The starting design was a 113-residue nanobody (VHH) modelled against coenzyme PQQ synthesis protein D (PqqD) from Shimia. All structures and binding effects described here were computed, not measured.

Target sequence: MKNVGYQNASLCWQAARECSVETNSKGAILTERACGTRHYLNATAAIVYLLCDKCHSTEDIAGFIAEQFSLENLPIDDVQGALDQLQAKGLIQRG

Starting design: QVQLVESGGGLVQPGRSLRLSCAASGYISSFYYTAWYRQAPGKQRELVASILGRGKINYADSVKGRFTISRDNGKNTVYLQMNSLKPEDTAVYYCNVNLLWYWGQGTQVTVSS

Backbone model:
């Protein structure tokens, strides 16, 4: 059995690169310290990124999003999608 | 406008304890994320401990077993009990509610022999 999918739901996430973060009502701008590359995140992606802090799992992040937006169910699939996009950009990694 | 005010910081010797408190100066309708962060000089701010809205508590690995986060919902007060303090715990500690919205001004904790 490959553990990637199951472990991703329970494993904590962390930033893969040092970035400065500027937030506003529409999201965040991340500026990579090493190269100055900028990444523009919408509000949901910004929250997901900020909770990639070595201490919160996919389920924890989904719980935060569910509470903030008054959702009845944990949006695990949507949060995993945001995590996949951030990981594809090299901004986060599994802990 | 709500303000968070931290207290309880100070200078202590390694191995000693401090208890940080954070009080809200106004009404917050929902506490779906309560946390302590810290920032040492020249470093990025890092999570120390959090309480999620469903009650799950998370700790940074560096503080597990030494620090305890708690919340008194009746008094809008968040606490961080810090035991067995080490020089590496020296930082400004910030109280946070709901991630993007409510941040305190910070309280200095210095652990030095």
């Amino acid at each position: 059995m490959k553990n990637v999918g199951y472990q991703n739901a329970s494993l904590c996430w962390q930033a893969a690169r040092e970035c400065s973060v500027e937030t506003n009502s529409k999201g965040a701008i991340l500026t990579e310290r090493a190269c100055g590359t900028r990444h523009y995140l919408n509000a949901t992606a910004a929250i997901v990124y900020l909770l990639c802090d070595k201490c919160h799992s996919t389920e924890d992040i989904a719980g935060f999003i569910a509470e903030q937006f008054s959702l009845e169910n944990l949006p695990i699939d949507d949060v995993q999608g945001a995590l996949d996009q951030l990981q594809a950009k090299g901004l986060i990694q599994r802990g | 406008q709500v303000q968070l005010v931290e207290s309880g910081g100070g200078l202590v010797q390694p191995g000693r304890s401090l208890r940080l408190s954070c009080a809200a100066s106004g009404y917050i309708s929902s506490f779906y994320y309560t946390a302590w962060y810290r920032q040492a000089p020249g470093k990025q701010r890092e999570l120390v401990a959090s309480i999620l809205g469903r009650g799950k508590i998370n700790y940074a690995d560096s503080v597990k077993g030494r620090f305890t986060i708690s919340r008194d919902n009746g008094k809008n007060t968040v606490y961080l009990q810090m035991n067995s303090l080490k020089p590496e715990d020296t930082a400004v500690y910030y109280c946070n509610v709901n991630l993007l919205w409510y941040w305190g001004q910070g309280t200095q904790v210095t652990v030095s022999s």

Residues are numbered sequentially along each chain, not by an antibody scheme. Binder Leu99 in CDR3 rested on a hydrophobic patch formed by the target's helical residues Leu50, Leu51 and Phe64. In CDR1, Tyr33 lay against target Leu51, His56 and Phe64, and Tyr32 against target Phe64, Glu67 and Gln68. In CDR2, Ser50 hydrogen-bonded to target His56, Leu52 and Lys56 met target Asp60, and Arg54 paired with target Glu67. From the framework, Gln44 hydrogen-bonded to the backbone of target Cys19, and Leu47 covered target Asp53 and Cys55.

## Variant 1: p.Arg54Leu

Leucine replaced CDR2 Arg54, which had formed a salt bridge with target Glu67. With this edit in place, the binder was predicted to bind about as before. Leu54 only grazed Glu67, suggesting that the bridge had contributed little, as is common for ion pairs exposed to water. The starting design remained the running best.

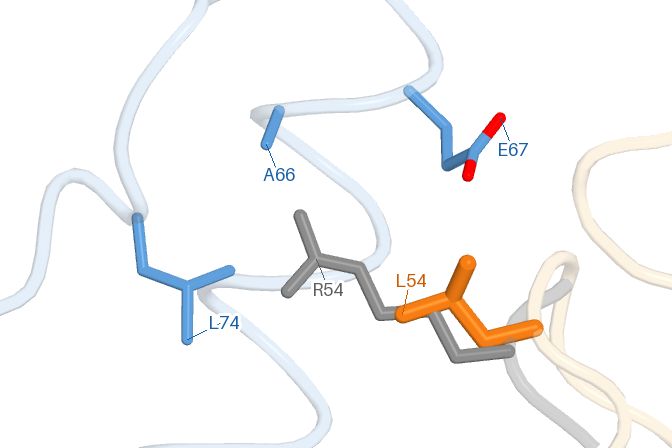
Binder edit p.Arg54Leu, with the old side chain in gray, the new one in orange, and target Ala66, Glu67 and Leu74 in blue. In every panel, a dashed line is a polar contact in that particular model; only those that persist from model to model count as bonds in the text.

## Variant 2: p.Ser50Thr

This edit added a methyl group to CDR2 Ser50, the hydrogen-bond partner of His56 in a target loop. Under p.Ser50Thr, predicted affinity fell sharply, and the edit was dropped. The binder could not be placed reliably on the target. Because threonine retains a hydroxyl, the likely difficulty was fitting its branched side chain.

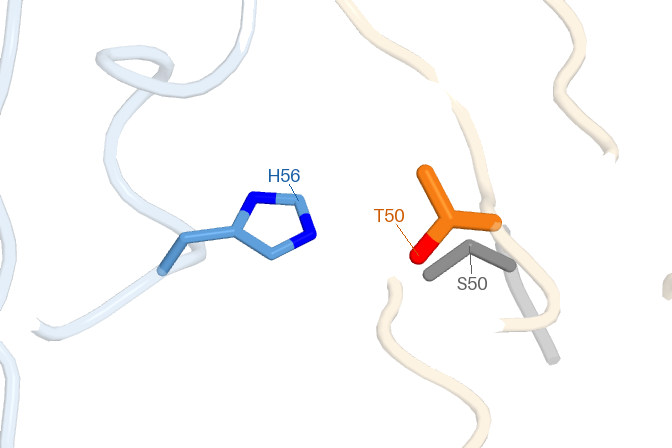
Binder edit p.Ser50Thr beside target His56.

## Variant 3: p.Leu52Ile/p.Leu99His

Binder Leu52 had rested on target Asp60, and binder Leu99 on target Leu50, Leu51 and Phe64. Against the running best, the double edit lost heavily on predicted binding and was discarded. No dependable binding mode emerged. A polar histidine plausibly suited the hydrophobic patch poorly, but this variant did not separate the two edits.

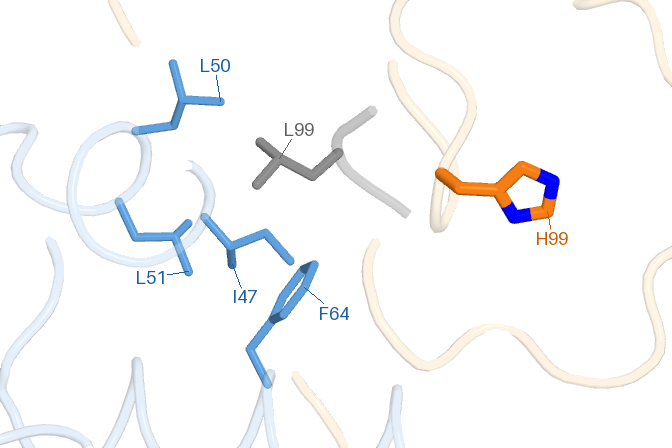
Binder edit p.Leu99His, overlaid on the earlier design's pose, with target Ile47, Leu50, Leu51 and Phe64.

## Variant 4: p.Ser50Thr/p.Leu99Ile/p.Leu100Val

Three β-branched residues entered the binder. Ser50 had bonded to target His56, Leu99 had covered the hydrophobic patch, and Leu100 had brushed target Thr23, Ile47 and Leu50. This binder was expected to bind far less avidly than the running best and was not kept. Its placement was uncertain. Since p.Ser50Thr alone had caused a large loss, the CDR3 edits could not be judged.

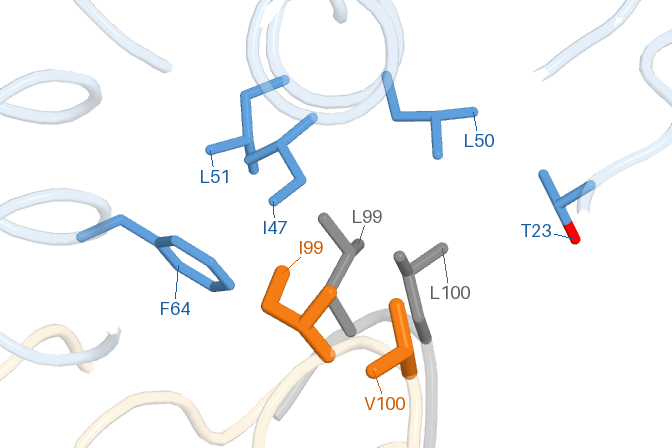
Binder edits p.Leu99Ile/p.Leu100Val, overlaid on the earlier design's pose, with target Thr23, Ile47, Leu50, Leu51 and Phe64.

## Variant 5: p.Leu99Tyr

Tyrosine replaced the CDR3 leucine seated on target Leu50, Leu51 and Phe64. Applied to this binder, the edit yielded a much looser predicted binder and was rejected. No trustworthy contacts could be assigned. The rigid ring may have been too large for the site, or its hydroxyl may have lacked a partner.

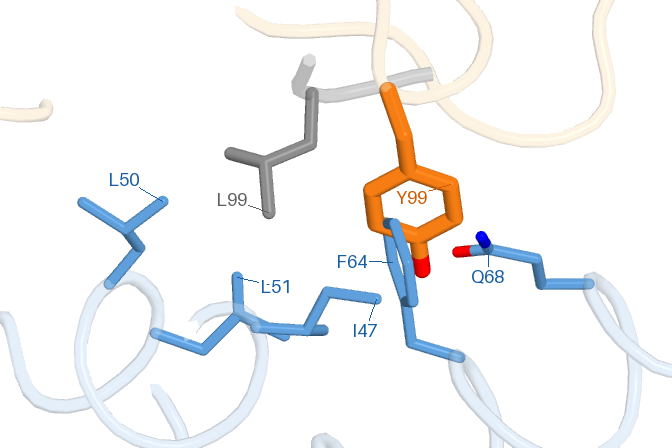
Binder edit p.Leu99Tyr, superposed on the earlier design's pose, with target Ile47, Leu50, Leu51, Phe64 and Gln68.

## Variant 6: p.Leu99Met

The same binder leucine, on the same hydrophobic patch, became methionine. Once this edit was made, the binder was predicted to bind far more loosely, so leucine stayed. The complex had no well-defined arrangement. Methionine is nonpolar and similar in volume, but longer and more flexible, which suggested that the patch selected for shape as well as hydrophobicity.

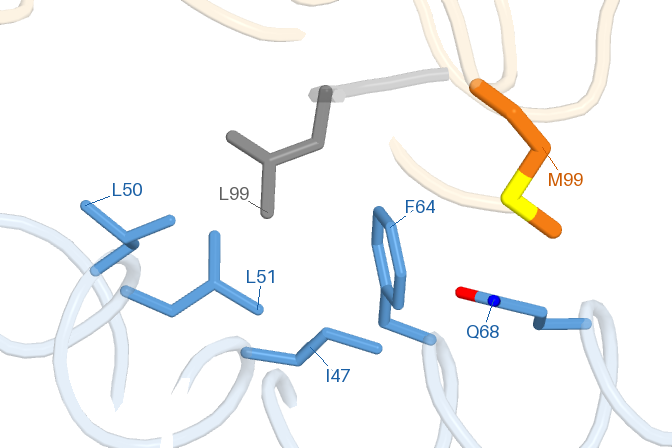
Binder edit p.Leu99Met, superposed on the earlier design's pose, with target Ile47, Leu50, Leu51, Phe64 and Gln68.

## Variant 7: p.Ser50Asp

Aspartate replaced binder Ser50, which had hydrogen-bonded to target His56. Under p.Ser50Asp, computed affinity went down, and serine was retained. Asp50 preserved the hydrogen bond, and binder Leu100 gained contact with target Ala46. However, the new carboxylate lay close to target Asp53, and repulsion between the two probably outweighed that gain.

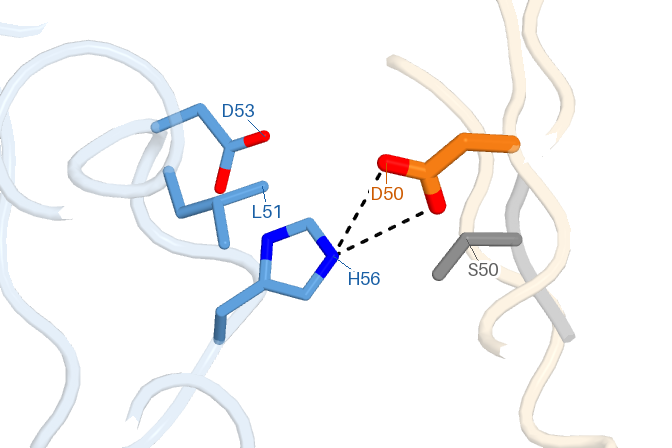
Binder edit p.Ser50Asp near target Leu51, Asp53 and His56.

## Variant 8: p.Lys56Arg/p.Leu99Phe

CDR2 Lys56 had lain against target Asp60 in a salt bridge, while CDR3 Leu99 had occupied the hydrophobic patch. Against the running best, this pair was predicted to lose by a wide margin and was set aside. No reliable pose was found. The phenyl ring may have fitted poorly, as inferred for tyrosine, although a cost from arginine could not be excluded.

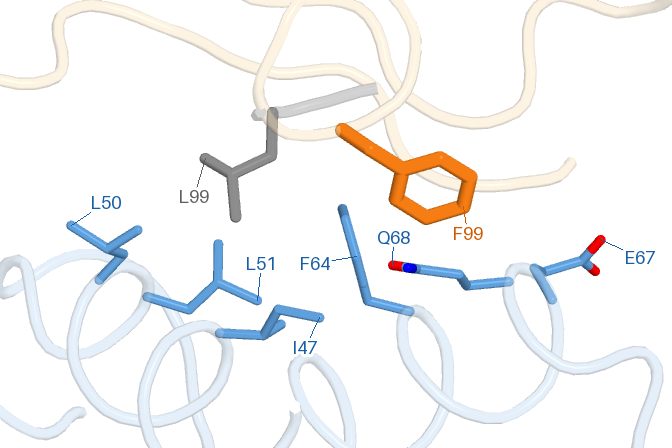
Binder edit p.Leu99Phe, overlaid on the earlier design's pose, with target Ile47, Leu50, Leu51, Phe64, Glu67 and Gln68.

## Variant 9: p.Asn58Lys

Lysine replaced CDR2 Asn58, which had made only glancing contact with target Cys55, His56 and Asp60. The binder with p.Asn58Lys was expected to bind more avidly, and it became the running best. Lys58 lay along Cys55 and His56 and formed a salt bridge with Asp60, while binder Leu100 gained contact with target Ala43. Lysine's length probably let it both cover the target loop and bring a positive charge to the acid.

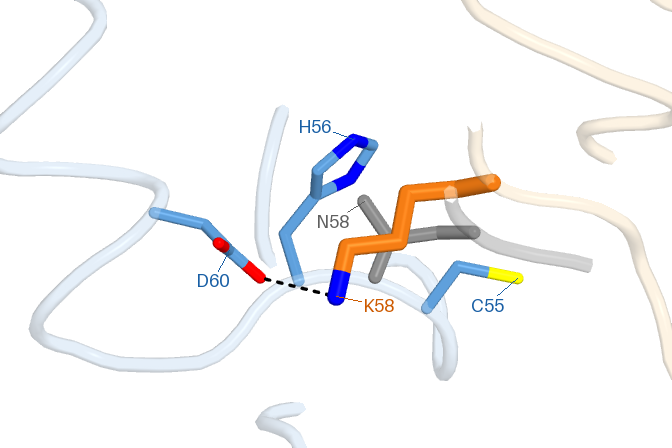
Binder edit p.Asn58Lys beside target Cys55, His56 and Asp60.

## Variant 10: p.Ser29Arg

Arginine replaced CDR1 Ser29, which had no persistent contact with the target. The edit yielded a binder predicted to be roughly equivalent to the running best and was not carried forward. Arg29 also stayed clear of the target, which probably explained the tie. Elsewhere, binder Leu52 exchanged contact with target His56 for Phe64.

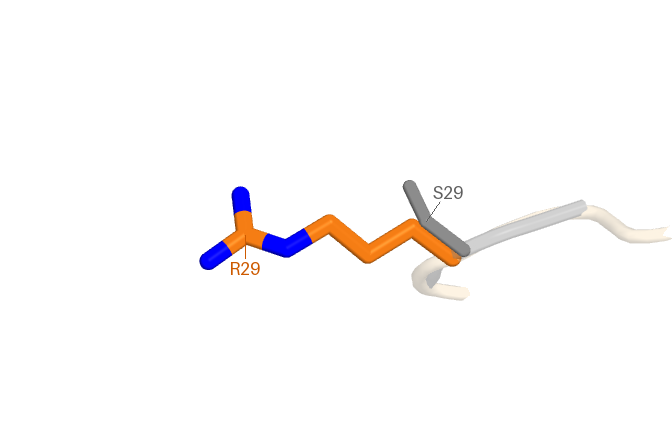
Binder edit p.Ser29Arg, with no target residue near enough to be drawn.

## Variant 11: p.Tyr32Asn/p.Lys58Gly

In the running best, binder Tyr32 lay against target Phe64 and Gln68, and binder Lys58 engaged target Cys55, His56 and Asp60. With both edits adopted, the binder was predicted to bind more tightly and became the running best.

Asn32 contacted target Phe64 and Glu67 and hydrogen-bonded to Gln68, whereas Gly58 merely skimmed target Cys55. In CDR3, Asn98 gained contact with target Gln68, and Trp101 with target Phe69. The smaller amide may have let CDR1 and CDR3 settle against this helix, offsetting the lost salt bridge, but neither edit was tested alone.

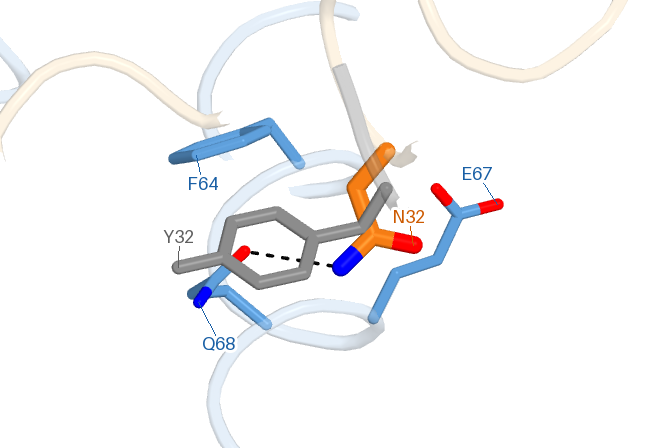
Binder edit p.Tyr32Asn beside target Phe64, Glu67 and Gln68.

## Variant 12: p.Asn32Asp/p.Ser50Tyr/p.Tyr59Ala

Binder Asn32 had contacted target Phe64, Glu67 and Gln68, while CDR2 Ser50 and Tyr59 lightly touched target His56 and Cys55, respectively. Under the three edits, modelled affinity dropped steeply, and none was kept. The binder's position was left unresolved. An acid near target Glu67 and a bulky ring at binder position 50 were both plausible liabilities, but the individual effects were unknown.

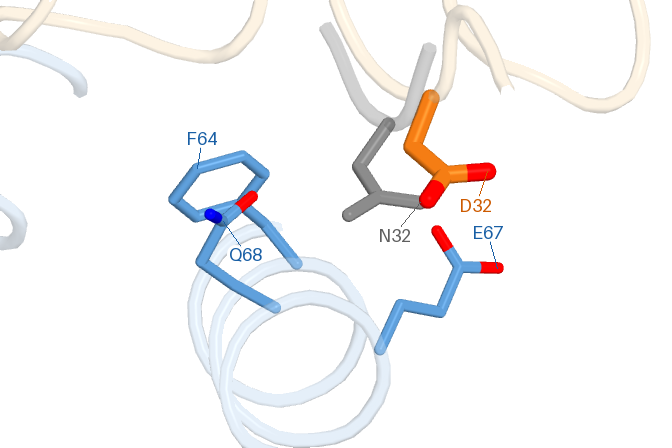
Binder edit p.Asn32Asp, superposed on the earlier design's pose, with target Phe64, Glu67 and Gln68.

## Variant 13: p.Leu52Arg/p.Gly58Ala

In CDR2, Leu52 had nestled against target His56, Asp60 and Phe64, and Gly58 had grazed target Cys55. Against the running best, this pair lost badly on predicted binding and was dropped.

Arg52 kept contact with target Phe64, hydrogen-bonded to the Asp60 backbone and formed a salt bridge with Glu67. Ala58 still scarcely reached Cys55. Meanwhile, binder Asn32 lost its packing against target Phe64 and Glu67, and binder Gln44 its bond to target Cys19. Accommodating arginine may have cost more than its new bonds returned, although its effect was not isolated.

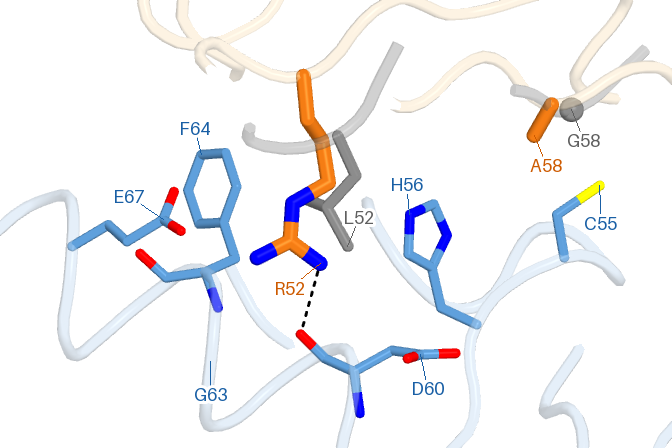
Binder edits p.Leu52Arg/p.Gly58Ala with target Cys55, His56, Asp60, Gly63, Phe64 and Glu67.

## Variant 14: p.Leu52Lys

Lysine alone replaced binder Leu52 amid target His56, Asp60 and Phe64. The resulting binder was expected to bind far less avidly than the running best, which was retained.

Lys52 hydrogen-bonded to His56 and touched Phe64, but the binder shifted. Framework Tyr37, Gln44 and Glu46 gained contacts with target Asp53, Ala15 and Lys54, respectively, while binder Asn32 lost its hold on target Phe64, Glu67 and Gln68. Together with the arginine variant, this suggested that a long, charged residue here disturbed the seating of CDR1.

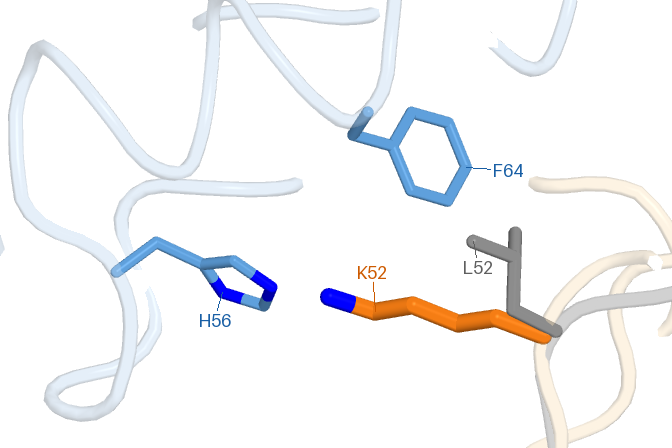
Binder edit p.Leu52Lys, with the old binder overlaid on the new pose, beside target His56 and Phe64.

## Variant 15: p.Leu99His

Histidine replaced binder Leu99, which by now contacted target Ile47, Leu50, Leu51 and Phe64. Applied alone, the edit yielded a much looser predicted binder and was rejected. No credible docking arrangement emerged. As with tyrosine and methionine, the replacement probably failed to reproduce leucine's compact, nonpolar fit.

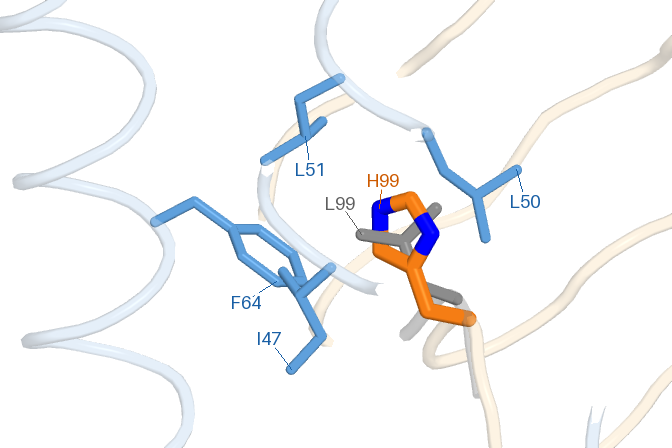
Binder edit p.Leu99His among target Ile47, Leu50, Leu51 and Phe64.

## Variant 16: p.Ser29Arg/p.Arg54Asn/p.Gly58Lys

In the running best, binder Ser29 and Arg54 had no lasting target contacts, and Gly58 only brushed target Cys55. Once these edits were adopted, the binder was predicted to bind more tightly and became the running best.

Lys58 again lay on target Cys55 and His56 and paired with Asp60. Arg29 remained unengaged, and Asn54 grazed target Glu67. Binder Tyr33 and Asn98 gained contacts with target His56 and Phe64, respectively, while binder Lys56 lost its packing against Asp60 but kept the salt bridge. Lys58 was the likeliest contributor, given variant 9, though the three effects were not separated here.

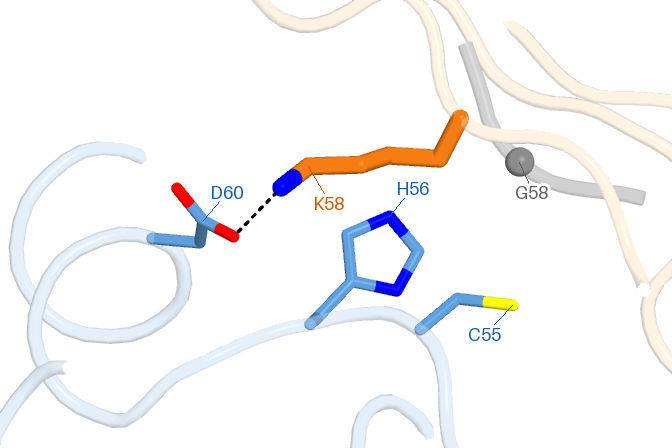
Binder edit p.Gly58Lys beside target Cys55, His56 and Asp60.

## Final design and target preferences

Variant 16 was the best design overall, with far better predicted binding than the starting design, from which it differed by p.Ser29Arg/p.Tyr32Asn/p.Arg54Asn/p.Asn58Lys. Its interface was modelled with confidence.

Final design: QVQLVESGGGLVQPGRSLRLSCAASGYIRSFNYTAWYRQAPGKQRELVASILGNGKIKYADSVKGRFTISRDNGKNTVYLQMNSLKPEDTAVYYCNVNLLWYWGQGTQVTVSS

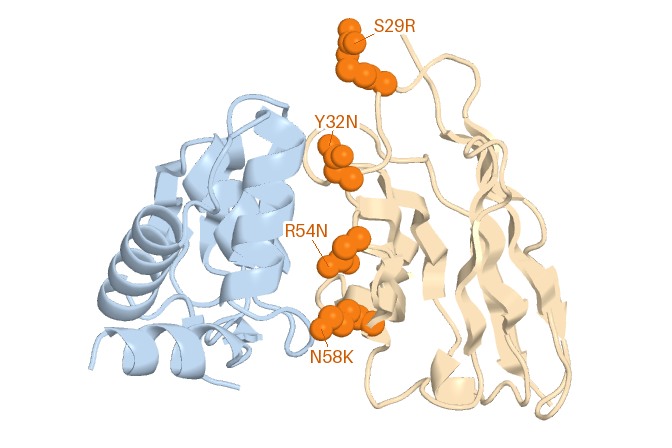
The whole final complex, with the target in pale blue, the binder in pale orange, and side chains that differ from the start as orange spheres.

The predictions favored leucine at binder position 99, seated on target Leu50, Leu51 and Phe64, and a small serine at position 50, bonded to target His56. They also favored nonpolar leucine at position 52 and lysine at position 58, which joined binder Lys56 in pairing with target Asp60. Asparagine at position 32, bonded to target Gln68, belonged to the best designs, although its benefit was never isolated. Binder Tyr33, Gln44, Leu47, Asn98, Leu100 and Trp101 completed the interface but were not varied individually. Positions 29 and 54 appeared to matter little.

The predictions argued against tyrosine, histidine or methionine at binder position 99, branching or negative charge at position 50, and long cationic side chains at position 52. On this acidic surface, added positive charge was favored where it reached a carboxylate while leaving the surrounding contacts intact.